Tuning a nanobody against a Zobellviridae coil containing protein

A glycine lies in the middle of the site, on a strand whose backbone is open to hydrogen bonds from a partner. A second strand runs nearby, as does a helix bearing several acidic side chains. This surface belongs to the target, a coil containing protein from unclassified Zobellviridae, and the binder is a nanobody. Nothing here has been assayed: all structures and effects on binding are model predictions.

Target sequence: MNGESIVNYLVGYANELCLVTGWDLETTTNPDNVHILFKCDNYAMGTSIDLDSAGACLMSACDMLDEVVVDFTKELKERGIEH

Starting nanobody: QVQLVESGGGLVQAGGSLRLACIASGRTSSVRYMAWFRQAPGKEREFVAAINSNGDYTYYGESVKGRFTISRDNAKNTVYLQMNRLKPEDTAVYFCAANSRDYISLSGDSTMDFWGQGTQVTVSS

In silico complex, binder last:
């Protein structure tokens, strides 16, 4: 899988997560990584996914995005923001 | 096993500049994201800026965009905060923080694994 295909896959996966959560998504593509930023109200949580590592195992990259969603949900709940 | 030590704080007149540095030591291979936070008396800790592990993604809090620049030198395990056009409302204790994970809260501090002791920045009018 080339770098463009990896980025497109991960951005698509993050978009699906945002459809479920209702959050906003901001993405930035860099030479060696893609940055995925989830946003809700005045809060944000972002992750940098190395493209070489994601090319080796997309499942691990998607697992990281799932973990970010869990942790961001917890942060929002602690601040009184749900859904 | 990661220690973060800030330096460069001090007293400066409004409109002035300061450069903060934060040196990581110990198990620096665990240092991924680095960030600066600040806390003024009687206020909640506020996110200032973050930088990813290889330095090609930066993110800034709204109150500092265009005035502050975060950078890092991985050969020295150091992150910097260049603070320009300082205002009295920038007065705070500035904390360096680092995360061993590949993700970070850019609006809160619940995901940061390592914290420095902080350095005081005071901006006089």
């Amino acid at each position: 899988m080339n770098g463009e295909s990896i980025v497109n896959y991960l951005v698509g996966y993050a978009n699906e997560l945002c459809l479920v959560t209702g959050w906003d998504l901001e993405t930035t593509t860099n030479p060696d990584n893609v940055h995925i930023l989830f946003k809700c109200d005045n809060y944000a949580m972002g992750t940098s996914i190395d493209l070489d590592s994601a090319g080796a195992c997309l499942m691990s990259a998607c697992d990281m995005l799932d973990e970010v969603v869990v942790d961001f949900t917890k942060e929002l709940k602690e601040r009184g923001i749900e859904h | 096993q990661v220690q973060l030590v800030e330096s460069g704080g001090g007293l400066v007149q409004a409109g002035g500049s300061l450069r903060l540095a934060c040196i990581a030591s110990g198990r620096t291979s665990s240092v991924r994201y680095m960030a600066w936070f600040r806390q003024a008396p009687g206020k909640e800790r506020e996110f200032v800026a973050a930088i990813n592990s290889n330095g090609d993604y930066t993110y800034y809090g709204e109150s500092v965009k265009g005035r502050f620049t975060i950078s890092r030198d991985n050969a020295k395990n150091t992150v910097y905060l260049q603070m320009n056009r300082l205002k009295p409302e920038d007065t705070a204790v500035y904390f360096c923080a680092a995360n061993s994970r590949d993700y970070i809260s850019l609006s809160g501090d619940s995901t940061m694994d390592f914290w420095g002791q902080g350095t005081q920045v005071t901006v006089s009018s």

Residues are numbered sequentially along each chain, with no antibody numbering scheme. In the starting model, the nanobody's third binding loop, CDR3, follows the glycine's strand. Its Asp102, Ile104 and Leu106 make backbone hydrogen bonds with target Thr47, Gly46 and Ala44, respectively, while its Tyr103 and Ser105 reach the helix. Tyr33 of CDR1 and Asn52 of CDR2 bond to target Ser48, and CDR2 residues Asp56, Tyr57 and Tyr59 meet target Asn33, His35 and Leu37.

Each candidate is built from and compared with the reference, the best design so far, which at first is the starting nanobody. Swaps are carried forward only when a candidate improves on it.

Candidate 1. The predicted verdict on Y33H is reduced binding. In the reference, Tyr33 of CDR1 hydrogen bonds to the backbone of target Ser48. Histidine can form such bonds too, but it is shorter and may not span the gap. The model cannot place this variant reliably, so that explanation is an inference.

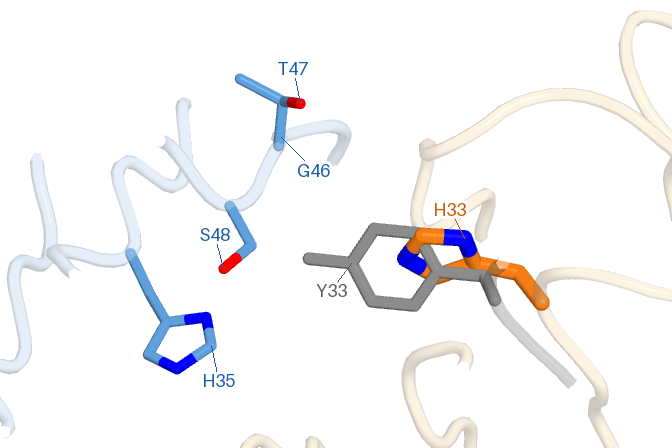
Y33H beside target His35, Gly46, Thr47 and Ser48, with the old side chain gray, the new one orange and the target's residues blue. Only one of the repeated predictions is pictured each time, with dashes for its possible hydrogen bonds; the text counts only contacts that most of the models share.

Candidate 2. For the variant with Y103L and L106F, the predicted affinity holds about steady. Both swaps lie in CDR3, and the pose shifts. Tyr103 packs against target Met45, Thr47, Glu67, Val68 and Asp71 and bonds to Asp71, whereas leucine meets Met45, Phe72 and Glu75. Binder position 106 leaves target Leu37 and moves its backbone bond from Ala44 to Asn42. New contacts elsewhere may offset the lost bonds to target Gly46 and Glu75. Neither swap is kept.

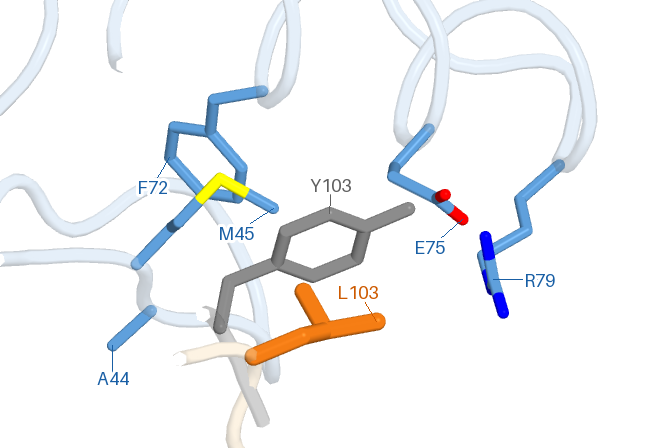
Y103L near target Met45, Phe72 and Glu75, with the old binder laid onto the new pose.

Candidate 3. In the computational screen, R101Y is predicted to weaken binding greatly. Arg101 of CDR3 has no consistent target contact in the reference, and the variant has no dependable pose, so contacts do not explain the loss. Possibly a positive charge is useful near the target's acidic helix.

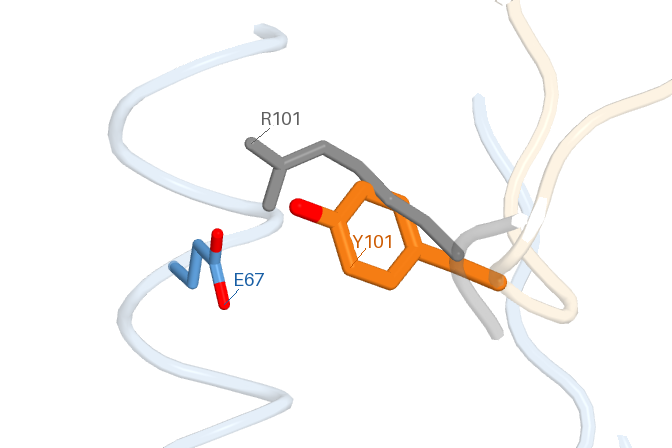
R101Y near target Glu67, with the variant laid onto the earlier pose.

Candidate 4. After Y33R, the binder is expected to show a large loss in affinity relative to the reference. This again removes the CDR1 tyrosine that bonds to the target's Ser48 backbone, and no clear binding arrangement emerges. Arginine has ample reach, which suggests that length is insufficient and that a rigid, uncharged ring may also matter.

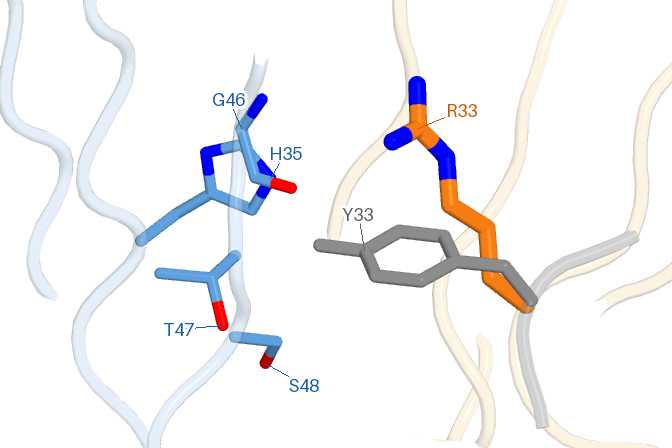
Y33R near target His35, Thr47 and Ser48, with the variant laid onto the earlier pose.

Candidate 5. Consider Y57T. Relative to the reference, the modelled affinity is lowered. Tyr57 of CDR2 rests against target His35, and a small, branched threonine probably cannot replace the broad face of its ring. The variant's own contacts remain uncertain.

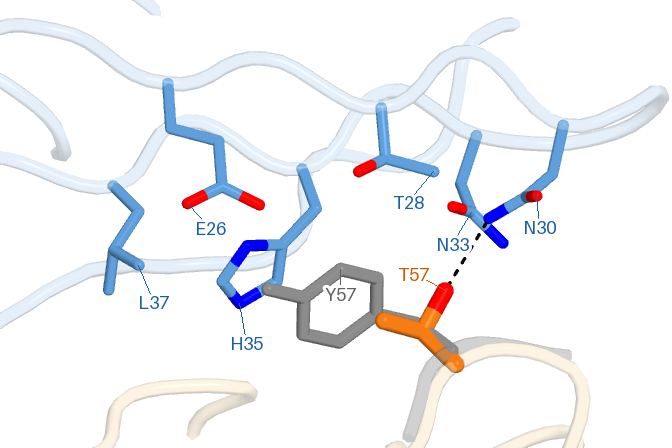
Y57T with target Asn33, His35 and Leu37 among its neighbors.

Candidate 6. The computed verdict on D56E is reduced binding. Asp56 of CDR2 hydrogen bonds to target Asn33. Glutamate keeps the charge but adds a methylene group, which may push the carboxylate past its best position. The model offers no trustworthy pose to check this against.

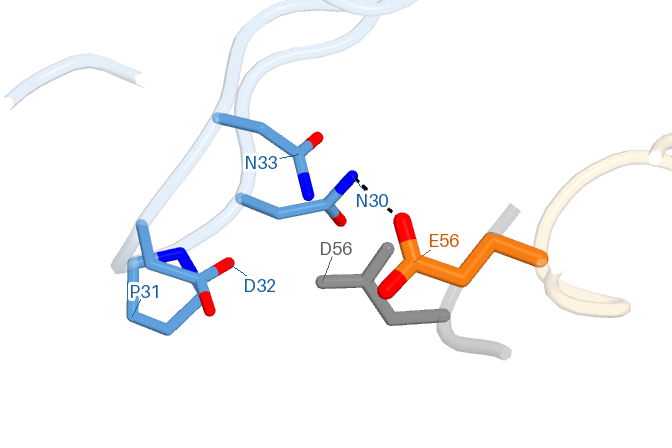
D56E beside target Asn30, Pro31, Asp32 and Asn33.

Candidate 7. For the variant with R101Y and Y103L, the predicted affinity declines. CDR3 gives up both a positive charge and the tyrosine that spans target Met45 and Asp71, and its placement becomes uncertain. The drop is smaller than with R101Y alone, a difference the contacts cannot explain.

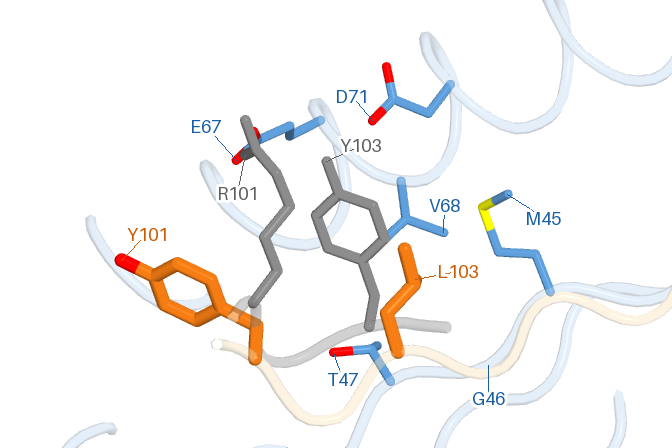
R101Y and Y103L near target Met45, Glu67 and Asp71, with the variant laid onto the earlier pose.

Candidate 8. In the screen, L106K with S107A is predicted to weaken binding. In the reference CDR3, Leu106 lies against target Leu37 and Ser107 against target Tyr43, and both bond to the target's Ala44 backbone. Lysine would bring charge to a hydrophobic contact, and alanine removes a hydroxyl. Either could be responsible, and the new pose is unresolved.

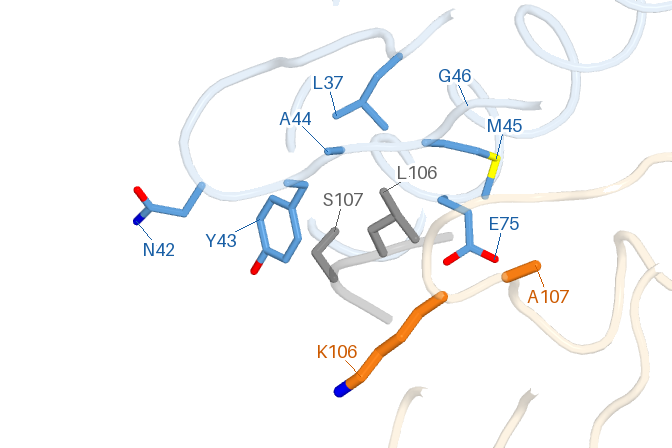
L106K and S107A beside target Leu37, Tyr43, Ala44 and Glu75.

Candidate 9. After N54Y and Y103F, the binder is expected to show rough parity with the reference. In CDR2, Tyr54 reaches target Ser48, where asparagine has no lasting contact. In CDR3, Phe103 lacks the hydroxyl for bonding to target Asp71 and settles against Tyr43, Met45, Phe72, Glu75 and Arg79. As the pose shifts, binder Asp102 takes over the Gly46 backbone bond from Ile104, and target Glu75 trades its bond with Ser105 for a salt bridge with Arg101. Gains and losses seem to cancel, and the reference stays.

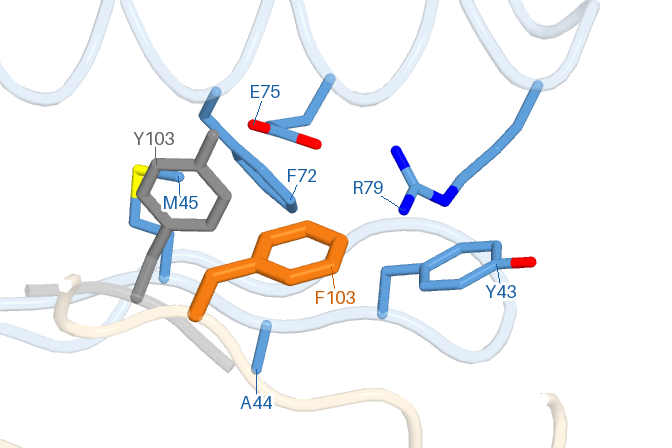
Y103F near target Tyr43, Met45, Phe72 and Glu75, with the old binder laid onto the new pose.

Candidate 10. Consider Y33E with Y103P. The predicted affinity is lowered. The binder loses the tyrosines that bond to target Ser48 and Asp71, and the model finds no convincing complex. Glutamate replaces a ring with a charge, while proline constrains the CDR3 backbone, but this candidate cannot separate their effects.

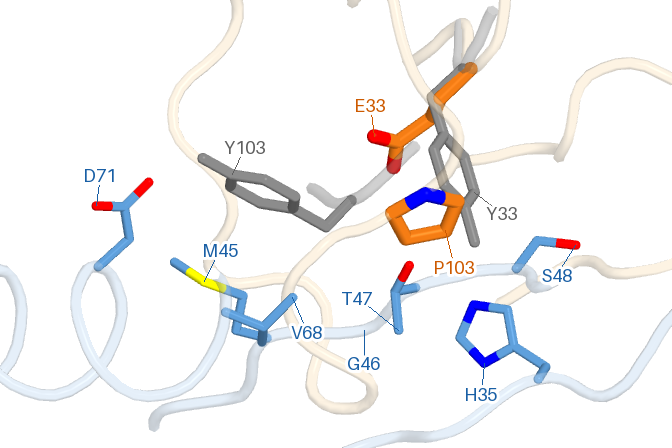
Y33E and Y103P near target Met45, Ser48 and Asp71, with the variant laid onto the earlier pose.

Candidate 11. The modelled verdict on Y57N is reduced binding. The CDR2 ring that covers target His35 gives way to a small amide, and the pose is again in doubt. Together with Y57T, this suggests that a small polar side chain cannot stand in for aromatic packing here.

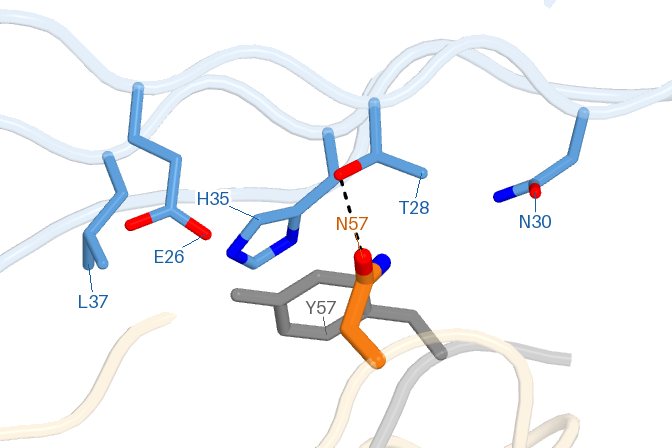
Y57N near target Glu26, Thr28, Asn30, His35 and Leu37.

Candidate 12. For the I104R variant, the computed affinity declines sharply. Ile104 of CDR3 pairs backbone to backbone with target Gly46. Arginine could in principle make the same bond, yet the variant cannot be placed with confidence. Its long, charged side chain may fit poorly where the branched isoleucine favors an extended, strand-like backbone.

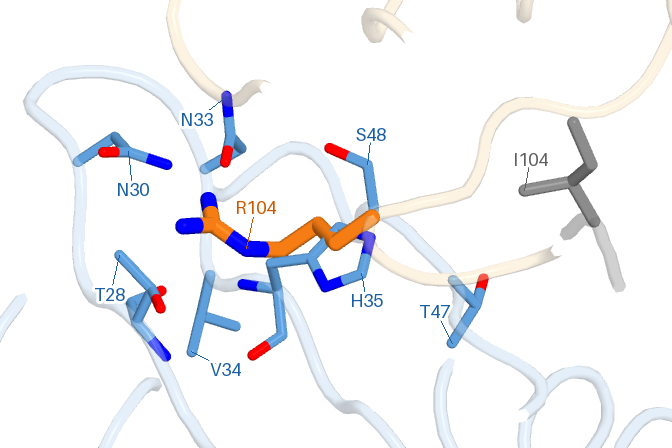
I104R near target Asn33, His35, Thr47 and Ser48, with the variant laid onto the earlier pose.

Candidate 13. In the screen, Y33F with Y103F is predicted to weaken binding greatly. Both binder rings survive, but they lose the hydroxyls that can bond to target Ser48 and Asp71, and no reliable pose remains. Because Y103F is tolerated in candidate 9, suspicion falls on Y33F, although N54Y may have compensated there and neither swap is tested alone.

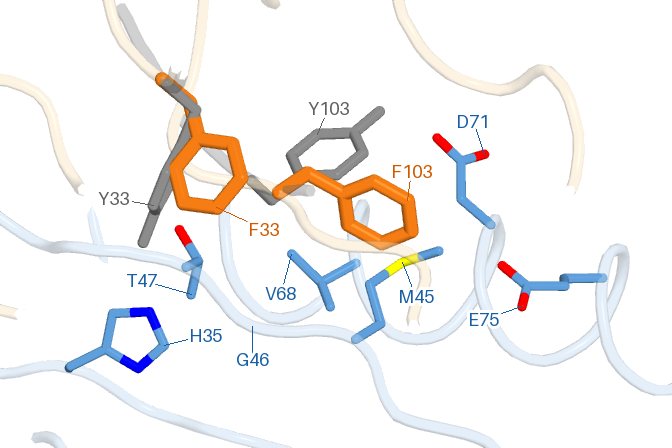
Y33F and Y103F near target His35, Met45 and Asp71, with the variant laid onto the earlier pose.

Candidate 14. After R32N, the binder is expected to show a large gain in affinity over the reference. Neither arginine nor asparagine at this CDR1 position touches the target consistently, so contacts do not account for the gain. The smaller, neutral residue might help the loop present its neighbor Tyr33, but that is conjecture. This candidate becomes the reference.

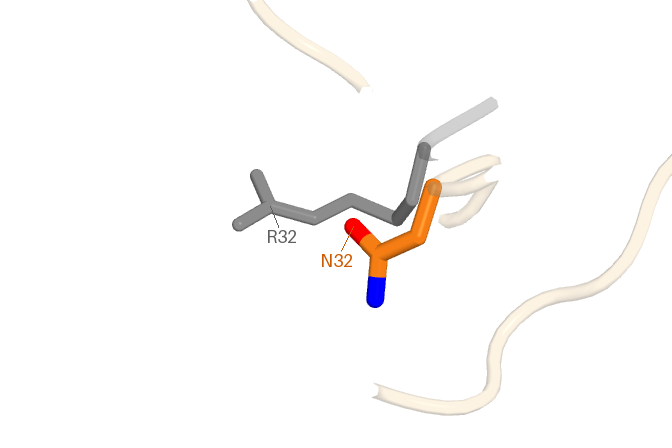
R32N, with no target residue close enough to be drawn.

Candidate 15. Consider S105N with L106N. Relative to the new reference, the predicted affinity is lowered. The binder adopts a different pose. CDR3 position 105 exchanges its bond to target Glu75 for one to the Asn42 backbone and leans on Tyr43. Position 106 loses its packing against target Leu37 and its backbone bond with Ala44, and only grazes Glu75 and Arg79. As in candidate 8, a polar replacement for Leu106 is a plausible but unisolated cause.

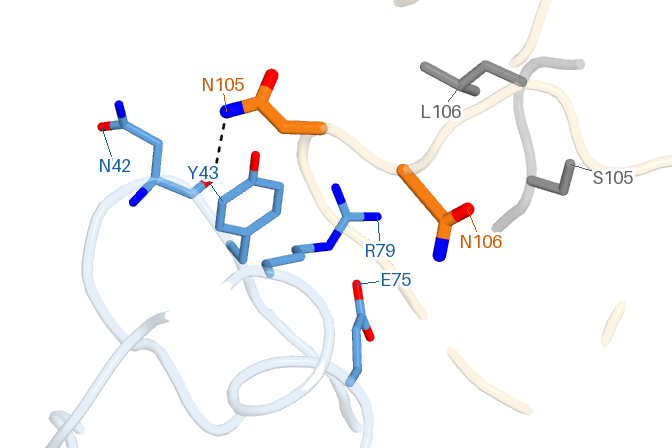
S105N and L106N near target Asn42, Tyr43, Glu75 and Arg79, with the old binder laid onto the new pose.

Candidate 16. The predicted verdict on I104G is greatly reduced binding. The binder's glycine only brushes target Met45 and Gly46, and the backbone pairing with Gly46 disappears. Binder Tyr33 and Asp102 also lose their bonds to target Ser48 and Thr47, though Tyr57 gains contact with Ser48. Glycine probably makes CDR3 too flexible, which illustrates how a backbone bond can depend on a side chain.

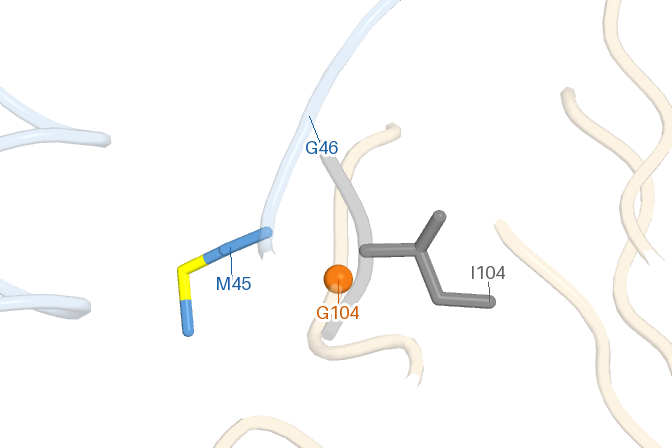
I104G beside target Met45 and Gly46.

Candidate 17. For the variant with D102N and S107T, the computed affinity improves. In CDR3, Asn102 keeps the backbone bond to target Thr47 but drops the packing against Met64. Thr107 retains serine's contacts with target Tyr43, Ala44 and Glu75. Elsewhere, binder Tyr57 gains contact with target Ser48, and Tyr103 loses a bond to target Glu67. These changes offer no clear explanation. Removing a negative charge near the acidic helix may help, as may threonine's preference for extended backbones. Both swaps join R32N in the reference.

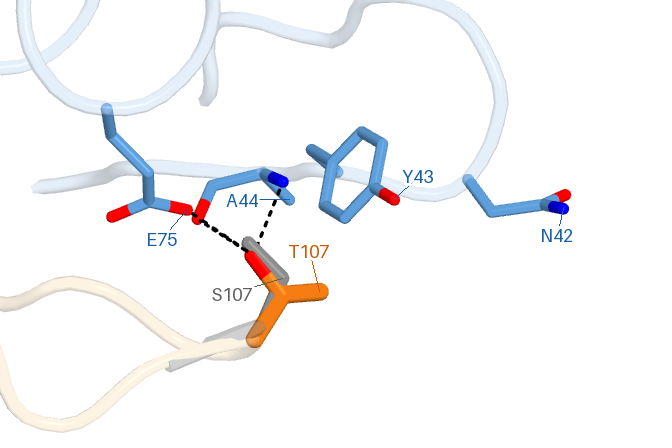
S107T beside target Asn42, Tyr43, Ala44 and Glu75.

Candidate 18. In the screen, Y57F is predicted to strengthen binding. The CDR2 ring still lies against target His35, Thr47 and Ser48 and now reaches Leu37 too, while binder Asp56 gains packing against target Asn33. Without its hydroxyl, the ring probably suits the hydrophobic leucine better. This fits the losses with threonine and asparagine, which lack a ring altogether. The swap enters the reference.

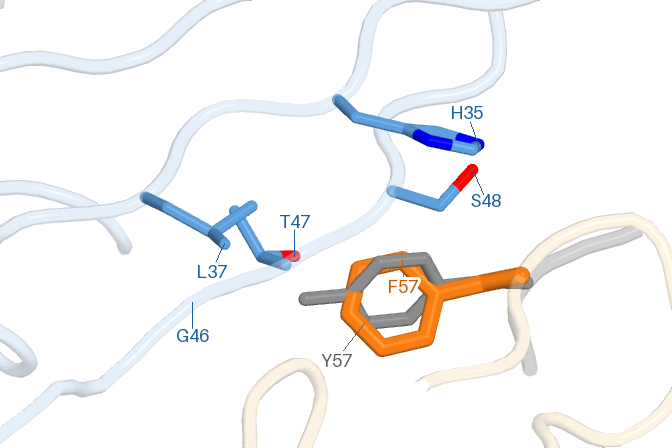
Y57F beside target His35, Leu37, Thr47 and Ser48.

Candidate 19. After Y103P, the binder is expected to show a large loss in affinity relative to the reference. Tyr103 of CDR3 covers target Met45, Met64, Glu67, Val68 and Asp71 and bonds to Asp71, whereas the proline variant has no well-defined pose. Since candidates carrying leucine or phenylalanine here can hold level, proline probably offers too little packing surface, distorts the loop, or both.

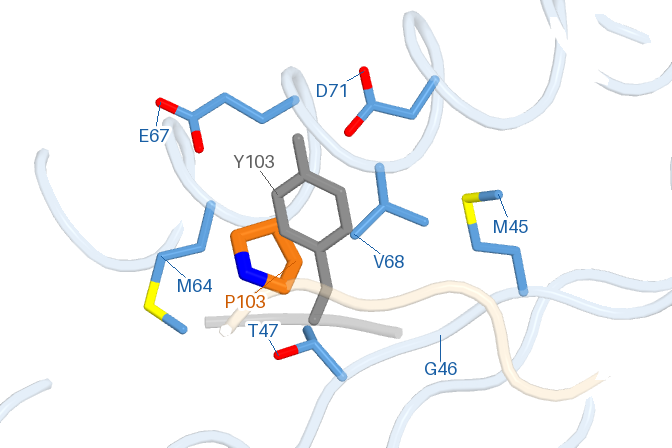
Y103P near target Met45, Met64, Glu67, Val68 and Asp71.

The best design overall is candidate 18, which carries R32N, Y57F, D102N and S107T. It is predicted to bind far better than the starting nanobody, and its interface is modelled with confidence.

Final nanobody: QVQLVESGGGLVQAGGSLRLACIASGRTSSVNYMAWFRQAPGKEREFVAAINSNGDFTYYGESVKGRFTISRDNAKNTVYLQMNRLKPEDTAVYFCAANSRNYISLTGDSTMDFWGQGTQVTVSS

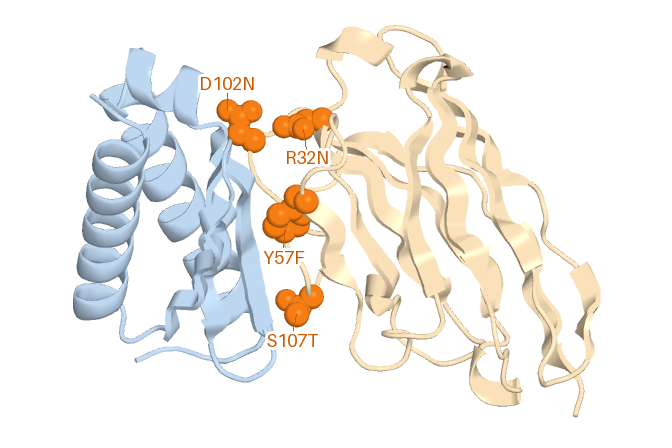
The whole final complex, with the target pale blue, the binder pale orange and the side chains that differ from the start as orange spheres.

For this target, the predictions favor a CDR3 that runs along the strand from Ala44 to Thr47, making backbone bonds through binder positions 102, 104 and 106. They favor isoleucine at 104 and a hydrophobic residue at 106, with Asn102 and Thr107 supported as a pair. Binder position 103 appears to need a large side chain between target Met45 and the helix, and tyrosine adds a bond to Asp71.

Facing that helix, the favored design uses complementary charges and hydroxyls. Binder Arg101 forms a salt bridge with target Asp71, and framework Glu44 forms one with target Arg79, while binder Ser105, Thr107 and Ser110 bond to target Glu75. In the other loops, the predictions favor Tyr33 for its bond to the target's Ser48 backbone, the short Asp56 beside target Asn33, and Phe57 across target His35 and Leu37. They also strongly prefer asparagine to arginine at binder position 32, outside the direct contacts.

On the binder, the predictions argue against small polar residues at 57, a longer acid at 56, histidine or arginine at 33, and tyrosine at 101. They likewise disfavor proline at 103, glycine or arginine at 104, and removing the hydroxyls of Tyr33 and Tyr103 together.